Engineer: The starting design is a 73-residue minibinder, and its target is a VHS domain-containing protein from Spirurina, possibly just one domain of it.

Target sequence: MAKRFERQLDKATDSTLIDPNWDAIMECVDLIRGGEVPVKAAAVAIKKRYHNENPHVAHHALLVLEACMKNCGVKFHAEIATKDFMEDLKNLSLESTPDKVSSDLT

Starting design: SEEEALPEAIEEVIEDFEELLESLEESSGSESSIERLIHRTVLRVINTLIEDFRAEIEELRRRRRRRRRRRRQ

Predicted structure:
């Protein structure tokens, strides 16, 4: 079960994608809705992908997150509506801005 | 139990997102196209979450109103 989800997530966040792989994204959604992967495990796996050093992988992972939020219902909303998860998204957004005046130089 | 904690958590998330939106508007200046795309996607995710959470709060309030009306019956 988790193996199938991770395979589709890898396709959806592949570093070589130019355009979104909506087939893979929606398969991730369907696996979550079908109960074939725990919501918490799915959220953790997606979070790992948007922390990838490659910004293309990160962007695609955010697209998966958005699709899950729109299609997986209150169970998924409850998992992401936490302070820790929201602060992580805020930090990701701040990290992608050019405002790095005195960020770590070491 | 999530029904009891969820409205409070949603209100905090909405407040945090509104502050983040204000901060991002002040800090705009991304030059890279991929960095702009990430920034826009995060903003879109944040706005959609606010709209969905507001709808959840409205549904919860409607359920409470039904229960209050029936207490006098």
């Amino acid at each position: 079960m988790a193996k199938r989800f991770e395979r589709q997530l890898d396709k959806a966040t592949d570093s070589t994608l130019i355009d979104p792989n909506w087939d893979a994204i929606m398969e991730c959604v369907d696996l979550i809705r079908g109960g074939e992967v725990p919501v918490k495990a799915a959220a953790v796996a997606i979070k790992k992908r948007y922390h990838n050093e490659n910004p293309h992988v990160a962007h695609h992972a955010l697209l998966v997150l958005e699709a899950c939020m729109k299609n997986c219902g209150v169970k998924f909303h409850a998992e992401i509506a936490t302070k820790d998860f929201m602060e992580d998204l805020k930090n990701l957004s701040l990290e992608s801005t050019p405002d790095k005046v005195s960020s770590d130089l070491t | 139990s999530e029904e009891e904690a969820l409205p409070e958590a949603i209100e905090e998330v909405i407040e945090d997102f509104e502050e983040l939106l204000e901060s991002l508007e002040e800090s705009s200046g991304s030059e890279s196209s991929i960095e702009r795309l990430i920034h826009r996607t995060v903003l879109r995710v944040i706005n959609t979450l606010i709209e969905d959470f507001r709808a959840e709060i409205e549904e919860l309030r409607r359920r409470r109103r039904r229960r209050r009306r029936r207490r006098r019956q």

How does it sit?

Analyst: Mostly on its second helix. Binder I34, L37, I38, T41 and V42 cover the target patch formed by P55, H56, H59, L62 and S93. Further along, binder R44 forms a salt bridge with target E66, while V45, T48, L49, D52 and F53 follow the target's surface from E66 past M69 to H77 and A81. From the first helix, D16 pairs with target K83, F17 meets target M86, and L20 meets target K90. Every structure and outcome here is a computational prediction, not a laboratory measurement.

Engineer: What does S30K do to the binder?

Analyst: Predicted binding is essentially unchanged. The serine, in the loop between the helices, only grazes target S96 and P98. The model cannot place this variant reliably, so the lysine's contacts are unknown. The starting design remains the incumbent, our best so far.

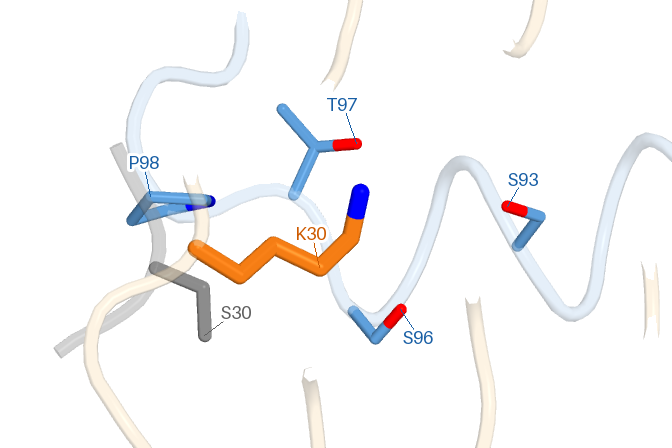
S30K near target S93, S96, T97 and P98, with the old side chain gray, the new one orange and target residues blue. These views use one predicted model apiece and draw its polar contacts as dashes; some don't hold up in repeat predictions, and the text doesn't count them.

Engineer: And E2K/E35D/I38S/F53Y?

Analyst: That set is predicted to be harmful and is dropped. Binder I38 lies against target P55, H59 and L62, and F53 against target H77 and A81, whereas E35 and E2 contribute little or no contact. No dependable pose emerges. A small polar serine could leave the I38 patch uncovered, but the mutations cannot be separated.

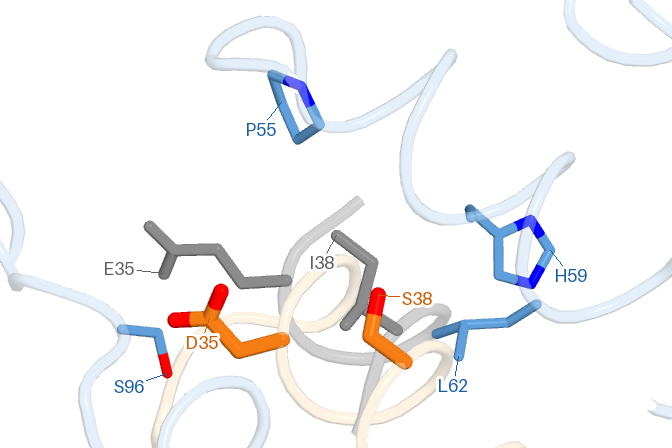
I38S and E35D with target P55, H59, L62 and S96.

Engineer: How does F17W/S30K/E31P/F53L fare?

Analyst: It is more likely to bind, by the model, and becomes the incumbent. Where F17 reaches only target M86, the larger tryptophan also meets A81 and L89. L53 just brushes target A81, giving up the phenylalanine's contact with H77, and K30 and P31 make no steady contact. Binder L49 trades target I80 for A81, and E56 picks up target V74. Broader hydrophobic coverage by W17 is a plausible explanation, though it is not isolated.

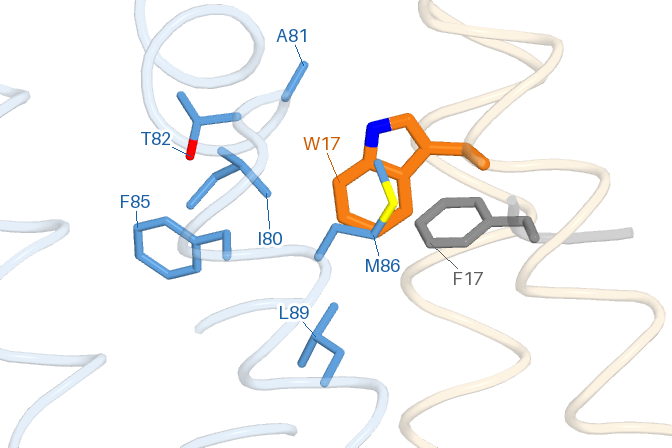
F17W with target I80, A81, T82, F85, M86 and L89.

Engineer: What about V13A/L37R/V42I/I57L on that incumbent?

Analyst: These are predicted to be tolerated, with no gain, so they are not kept. R37 rests on target H59 as the leucine does, presumably using its aliphatic stem. I42 retains target L62 and S93 and adds L92. A13 loses a faint touch on target A81, and binder position 57 stays clear of the target.

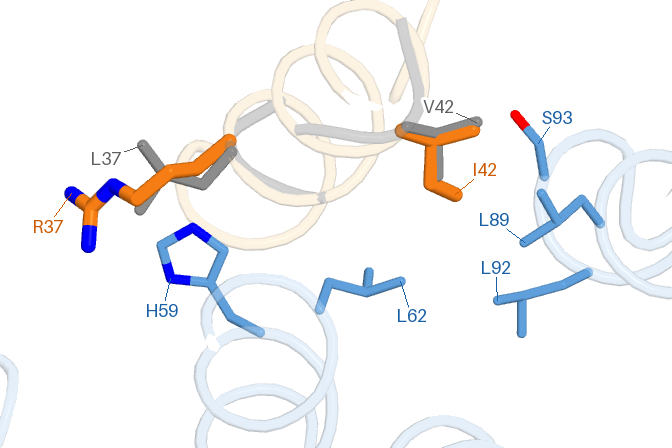
V42I and L37R with target H59, L62, L89, L92 and S93.

Engineer: Take D16E/V45F/L49R/E56P.

Analyst: Predicted affinity falls sharply, and the incumbent stands. Binder V45 normally sits against target L65 and E66, L49 against M69, H77 and A81, E56 against V74, and D16 against K83 and M86. The variant has no trustworthy pose. Phenylalanine may crowd its site, arginine brings charge to a largely nonpolar patch, and proline can disrupt the helix; any could contribute.

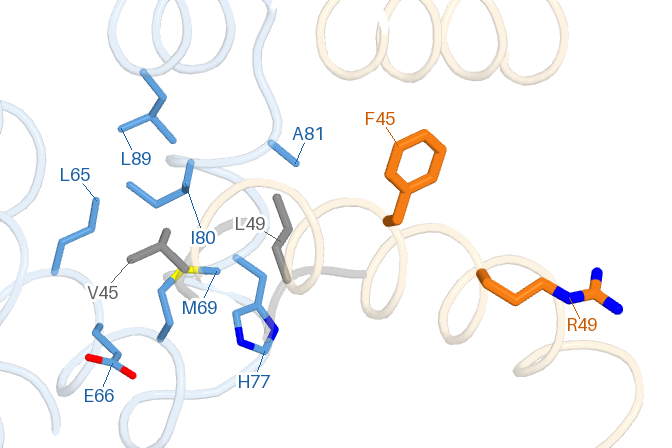
V45F and L49R, laid onto the earlier design's pose, with target L65, E66, M69, H77, I80, A81 and L89.

Engineer: What happens with R44H/L49G?

Analyst: The pair is predicted to be severely damaging and is discarded. The model finds no convincing placement. Histidine, shorter and mostly neutral, is a poor substitute in R44's salt bridge with target E66. Glycine removes the side chain that covers target M69, H77 and A81, and also favors helices less. Either loss might explain the result.

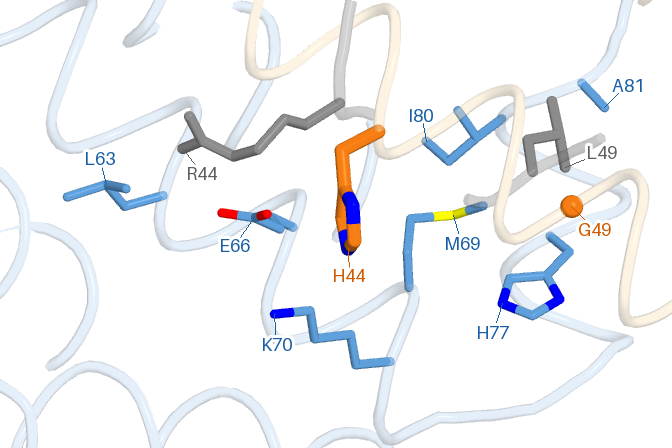
R44H and L49G with target L63, E66, M69, K70, H77, I80 and A81.

Engineer: And S28K by itself?

Analyst: It is predicted to be harmless but no better, so S28 stays. Neither side chain at this binder loop position holds a contact with the target. Binder V42 shifts from target L62 to L89, to no evident benefit.

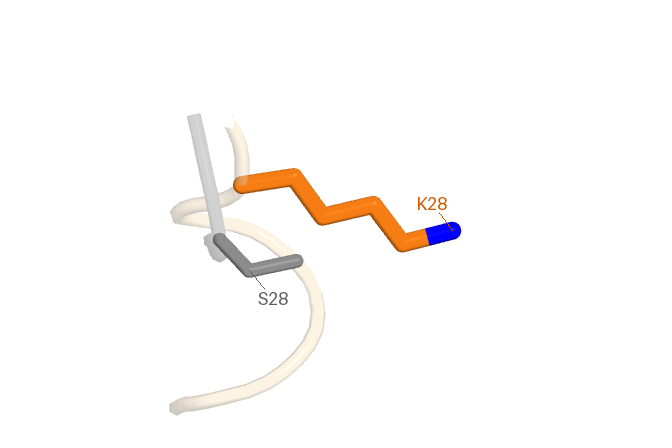
S28K, with no target residue close enough to be drawn.

Engineer: Does E25R make a difference?

Analyst: Predicted affinity holds level, and the incumbent keeps E25. This first-helix position has no steady partner on the target before or after, which probably explains why reversing its charge matters so little.

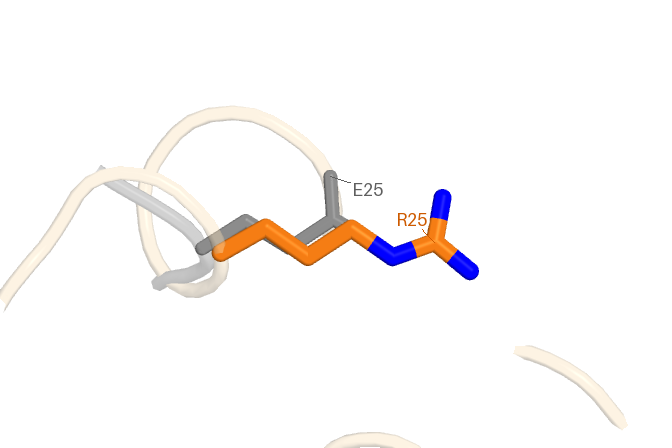
E25R, with no target residue near enough to show.

Engineer: How about D16F/E56L?

Analyst: By the model, it is less likely to bind, so both are left behind. Binder D16 forms a salt bridge with target K83 and touches M86, while E56 lies against target V74. Phenylalanine cannot preserve that charge pair, and both mutations make the binder's surface greasier. With the pose uncertain, those remain possible causes only.

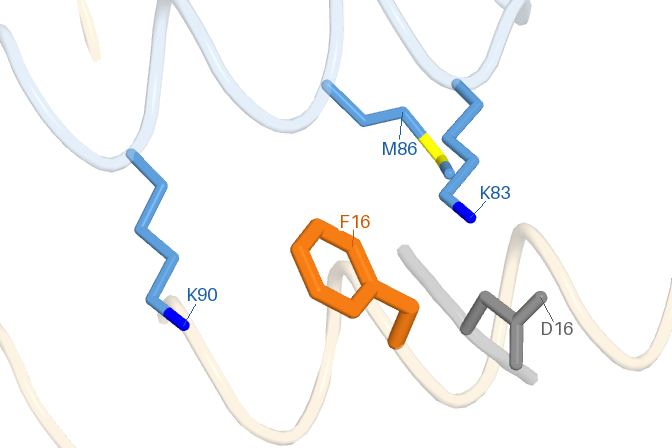
D16F with target K83, M86 and K90.

Engineer: What is the outcome for I38T/R44K/T48L/L53M?

Analyst: Predicted binding is greatly reduced, and none is adopted. In the incumbent, I38 covers target P55 and H59, R44 pairs with target E66, T48 meets target M69 and K70, and L53 skims target A81. The variant cannot be placed with confidence. Threonine offers less nonpolar surface than isoleucine, and lysine keeps arginine's charge without its hydrogen-bonding geometry, but the blame cannot be assigned.

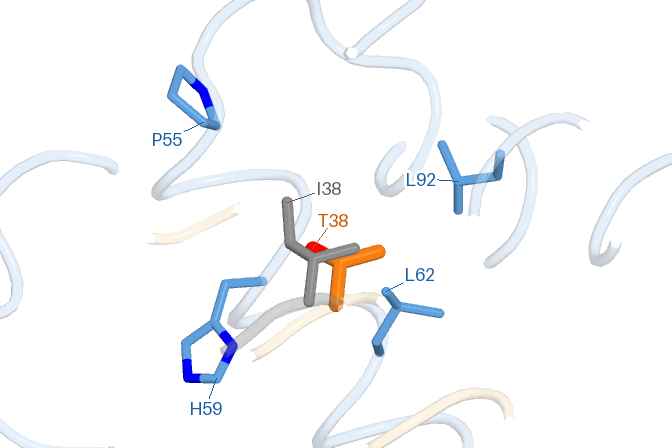
I38T with target P55, H59, L62 and L92.

Engineer: And L20S/L37Y?

Analyst: The model expects this to be very harmful, so the incumbent is retained. Binder L20 lies across target M86 and K90, and L37 rests on target H59. No reliable pose survives. Serine would strip away nonpolar contact, and tyrosine may fit poorly. Position 37 accepts arginine in an earlier combination, so leucine itself does not appear essential there.

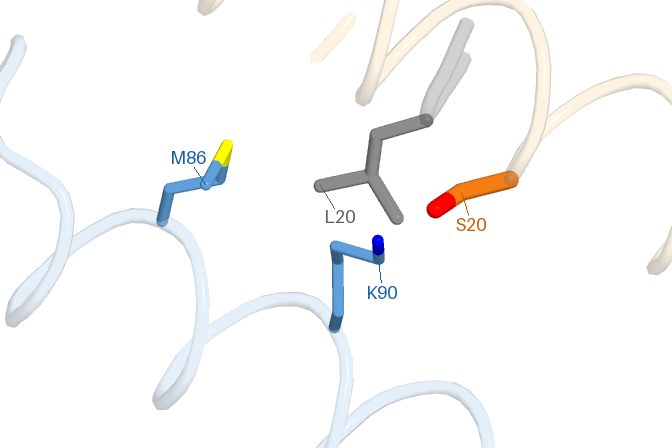
L20S with target M86 and K90.

Engineer: What comes of D52G/E58V?

Analyst: Predicted affinity rises, making this the new incumbent. Binder D52 hydrogen-bonds to target H77 and presses against it, whereas glycine only just reaches it. Position 58 has no steady target contact in either form, and binder V42 moves from target L62 to L89. These contacts do not explain the gain. Both mutations remove a negative charge, but neither is examined alone.

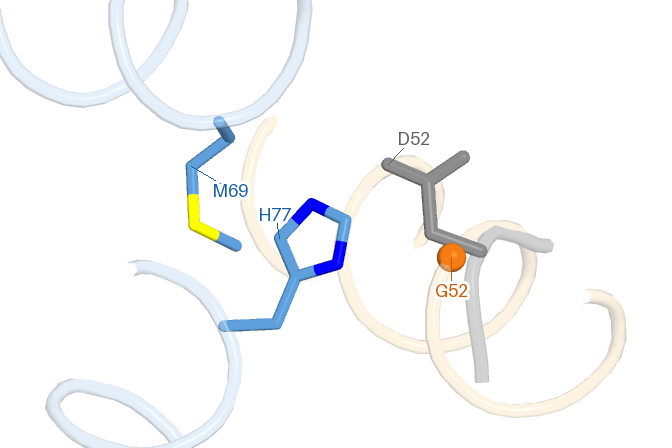
D52G with target M69 and H77.

Engineer: What does L24V do?

Analyst: It is predicted to be tolerated, without enough benefit to replace the incumbent. At the end of the first helix, the leucine touches target S93 and L94; the shorter valine keeps only S93. Binder H39 also loses its hydrogen bond to target S93, suggesting that this edge of the interface has some slack.

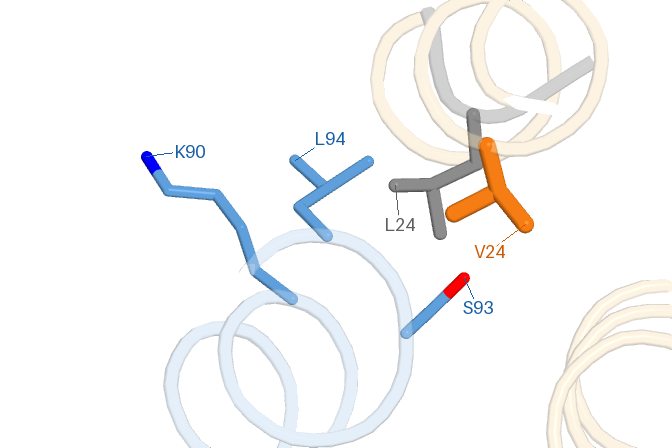
L24V with target K90, S93 and L94.

Engineer: And E56D?

Analyst: Predicted binding stays about the same, and E56 remains. The shorter acid still meets target V74 and adds a hydrogen bond to target H77, while binder T48 gains a hydrogen bond and packing with target E66. Extra polar contacts need not pay off, perhaps because they replace interactions with water.

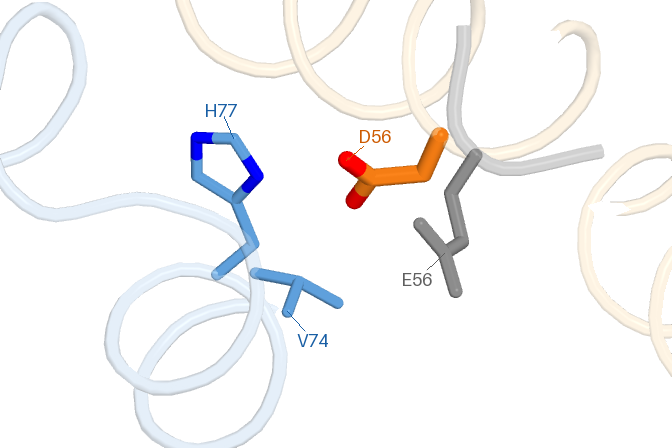
E56D with target V74 and H77.

Engineer: How does L20Y/G29A/I34A/L49I turn out?

Analyst: It is far less likely to bind, by the model, and is set aside with no credible pose. Alanine would surrender much of I34's coverage of target P55, H56 and H59. Tyrosine adds bulk where L20 meets target M86 and K90, and isoleucine changes the branching where L49 meets target M69, H77 and A81. Binder G29 has no steady contact to lose. Each variant altering L49 fares very badly in the predictions, though always with other mutations present.

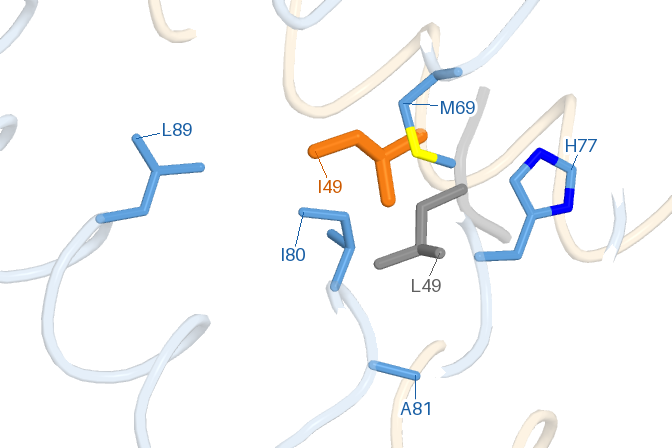
L49I with target M69, H77, I80, A81 and L89.

Engineer: What about G29P?

Analyst: This mutation is predicted to be advantageous and joins the incumbent. Neither glycine nor proline makes steady target contact, but binder E35 now settles against target S96. Replacing a flexible glycine with proline may restrain the connecting loop in a useful shape, an indirect effect that I can only infer.

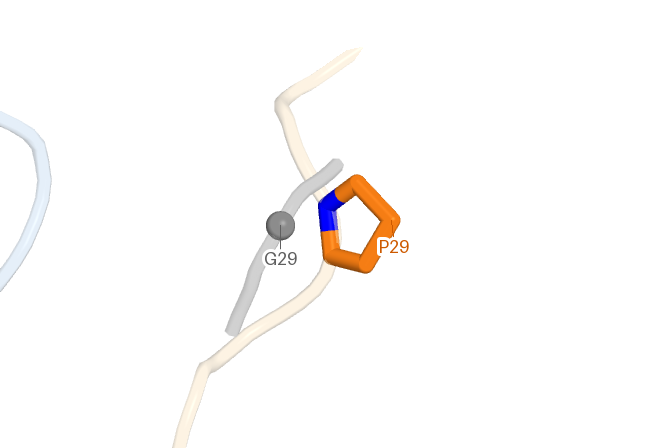
G29P, with no target residue within drawing distance.

Engineer: And K30S, restoring the original serine?

Analyst: Predicted binding is reduced, so K30 stays. The lysine lightly touches target S93 and L94, while serine makes no steady contact. Since S30K alone changes little in the starting design, the value of lysine's reach seems to depend on its surroundings, possibly the loop now containing P29 and P31.

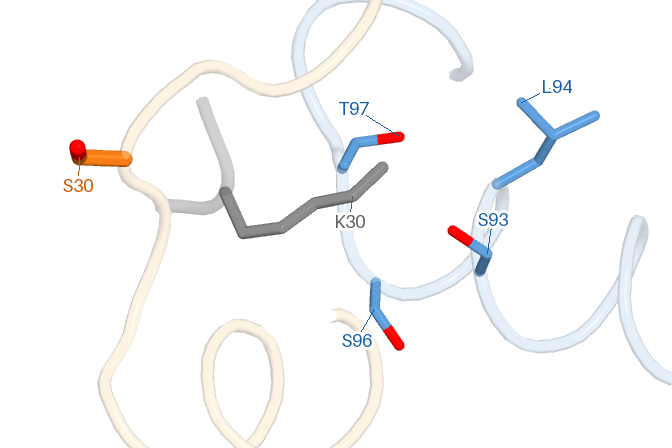
K30S with target S93, L94, S96 and T97.

Engineer: What does L24V/H39K give?

Analyst: Predicted binding is improved, and both mutations are carried forward. V24 keeps the leucine's contacts with target S93 and L94 this time. K39 only brushes target S93, where histidine forms a hydrogen bond. Binder D16 gains contact with target M86, and E35 leaves target S96. The contacts offer no clear explanation. L24V alone is neutral earlier, which points toward H39K or the pairing, but that comparison predates P29.

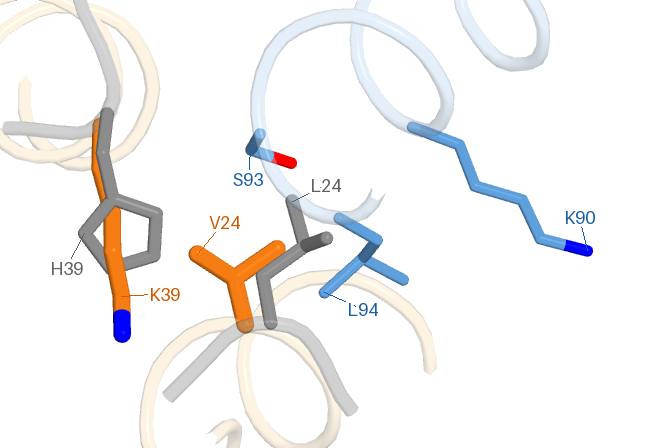
L24V and H39K with target K90, S93 and L94.

Engineer: Which design is best overall?

Analyst: That last incumbent, carrying F17W/L24V/G29P/S30K/E31P/H39K/D52G/F53L/E58V. By the model, it is much more likely to bind than the starting design, and its interface is confidently predicted.

Final design: SEEEALPEAIEEVIEDWEELLESVEESSPKPSSIERLIKRTVLRVINTLIEGLRAEIVELRRRRRRRRRRRRQ

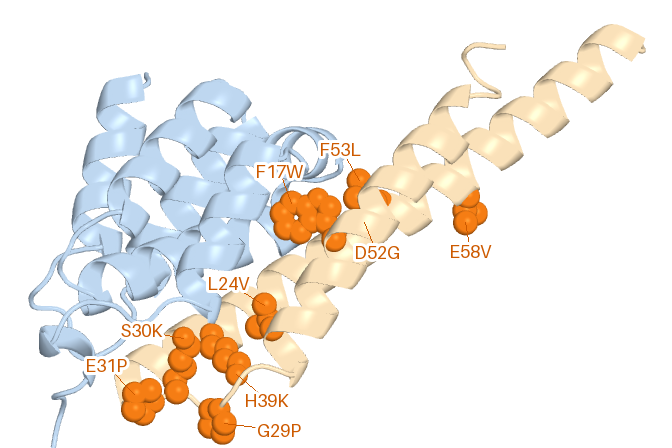
The whole final complex, with the target pale blue, the binder pale orange and side chains that differ from the start as orange spheres.

Engineer: So what does this target want from a binder?

Analyst: The predictions favor a helix with a well-fitted, largely aliphatic face. Binder I34, L37 and I38 cover the area around target P55 and H59, V42 meets target L62, L89 and S93, V45 meets L65 and E66, and L49 meets M69, H77 and A81. Among them, binder T41 hydrogen-bonds to target H59, T48 rests on target M69 and K70, and R44 supplies a positive partner for target E66.

Alongside that helix, they favor a large aromatic at binder 17 over target A81, M86 and L89, leucine at 20 against target K90, and a modest hydrophobe at 24 by target S93 and L94. The preferred loop has proline at 29 and lysine at 30, which in the final model hydrogen-bonds to the backbone of target S93, L94 and E95.

They argue against shrinking binder 20, 34, 38 or 49, adding bulk at 20 or 45, putting charge at 49, replacing R44, or introducing proline within the contact helix. Those warnings come from combined mutations, so each is provisional. Nor do they reward hydrogen bonds for their own sake: adding them with E56D brings no predicted gain, while variants that give them up at binder 39 and 52 come out ahead.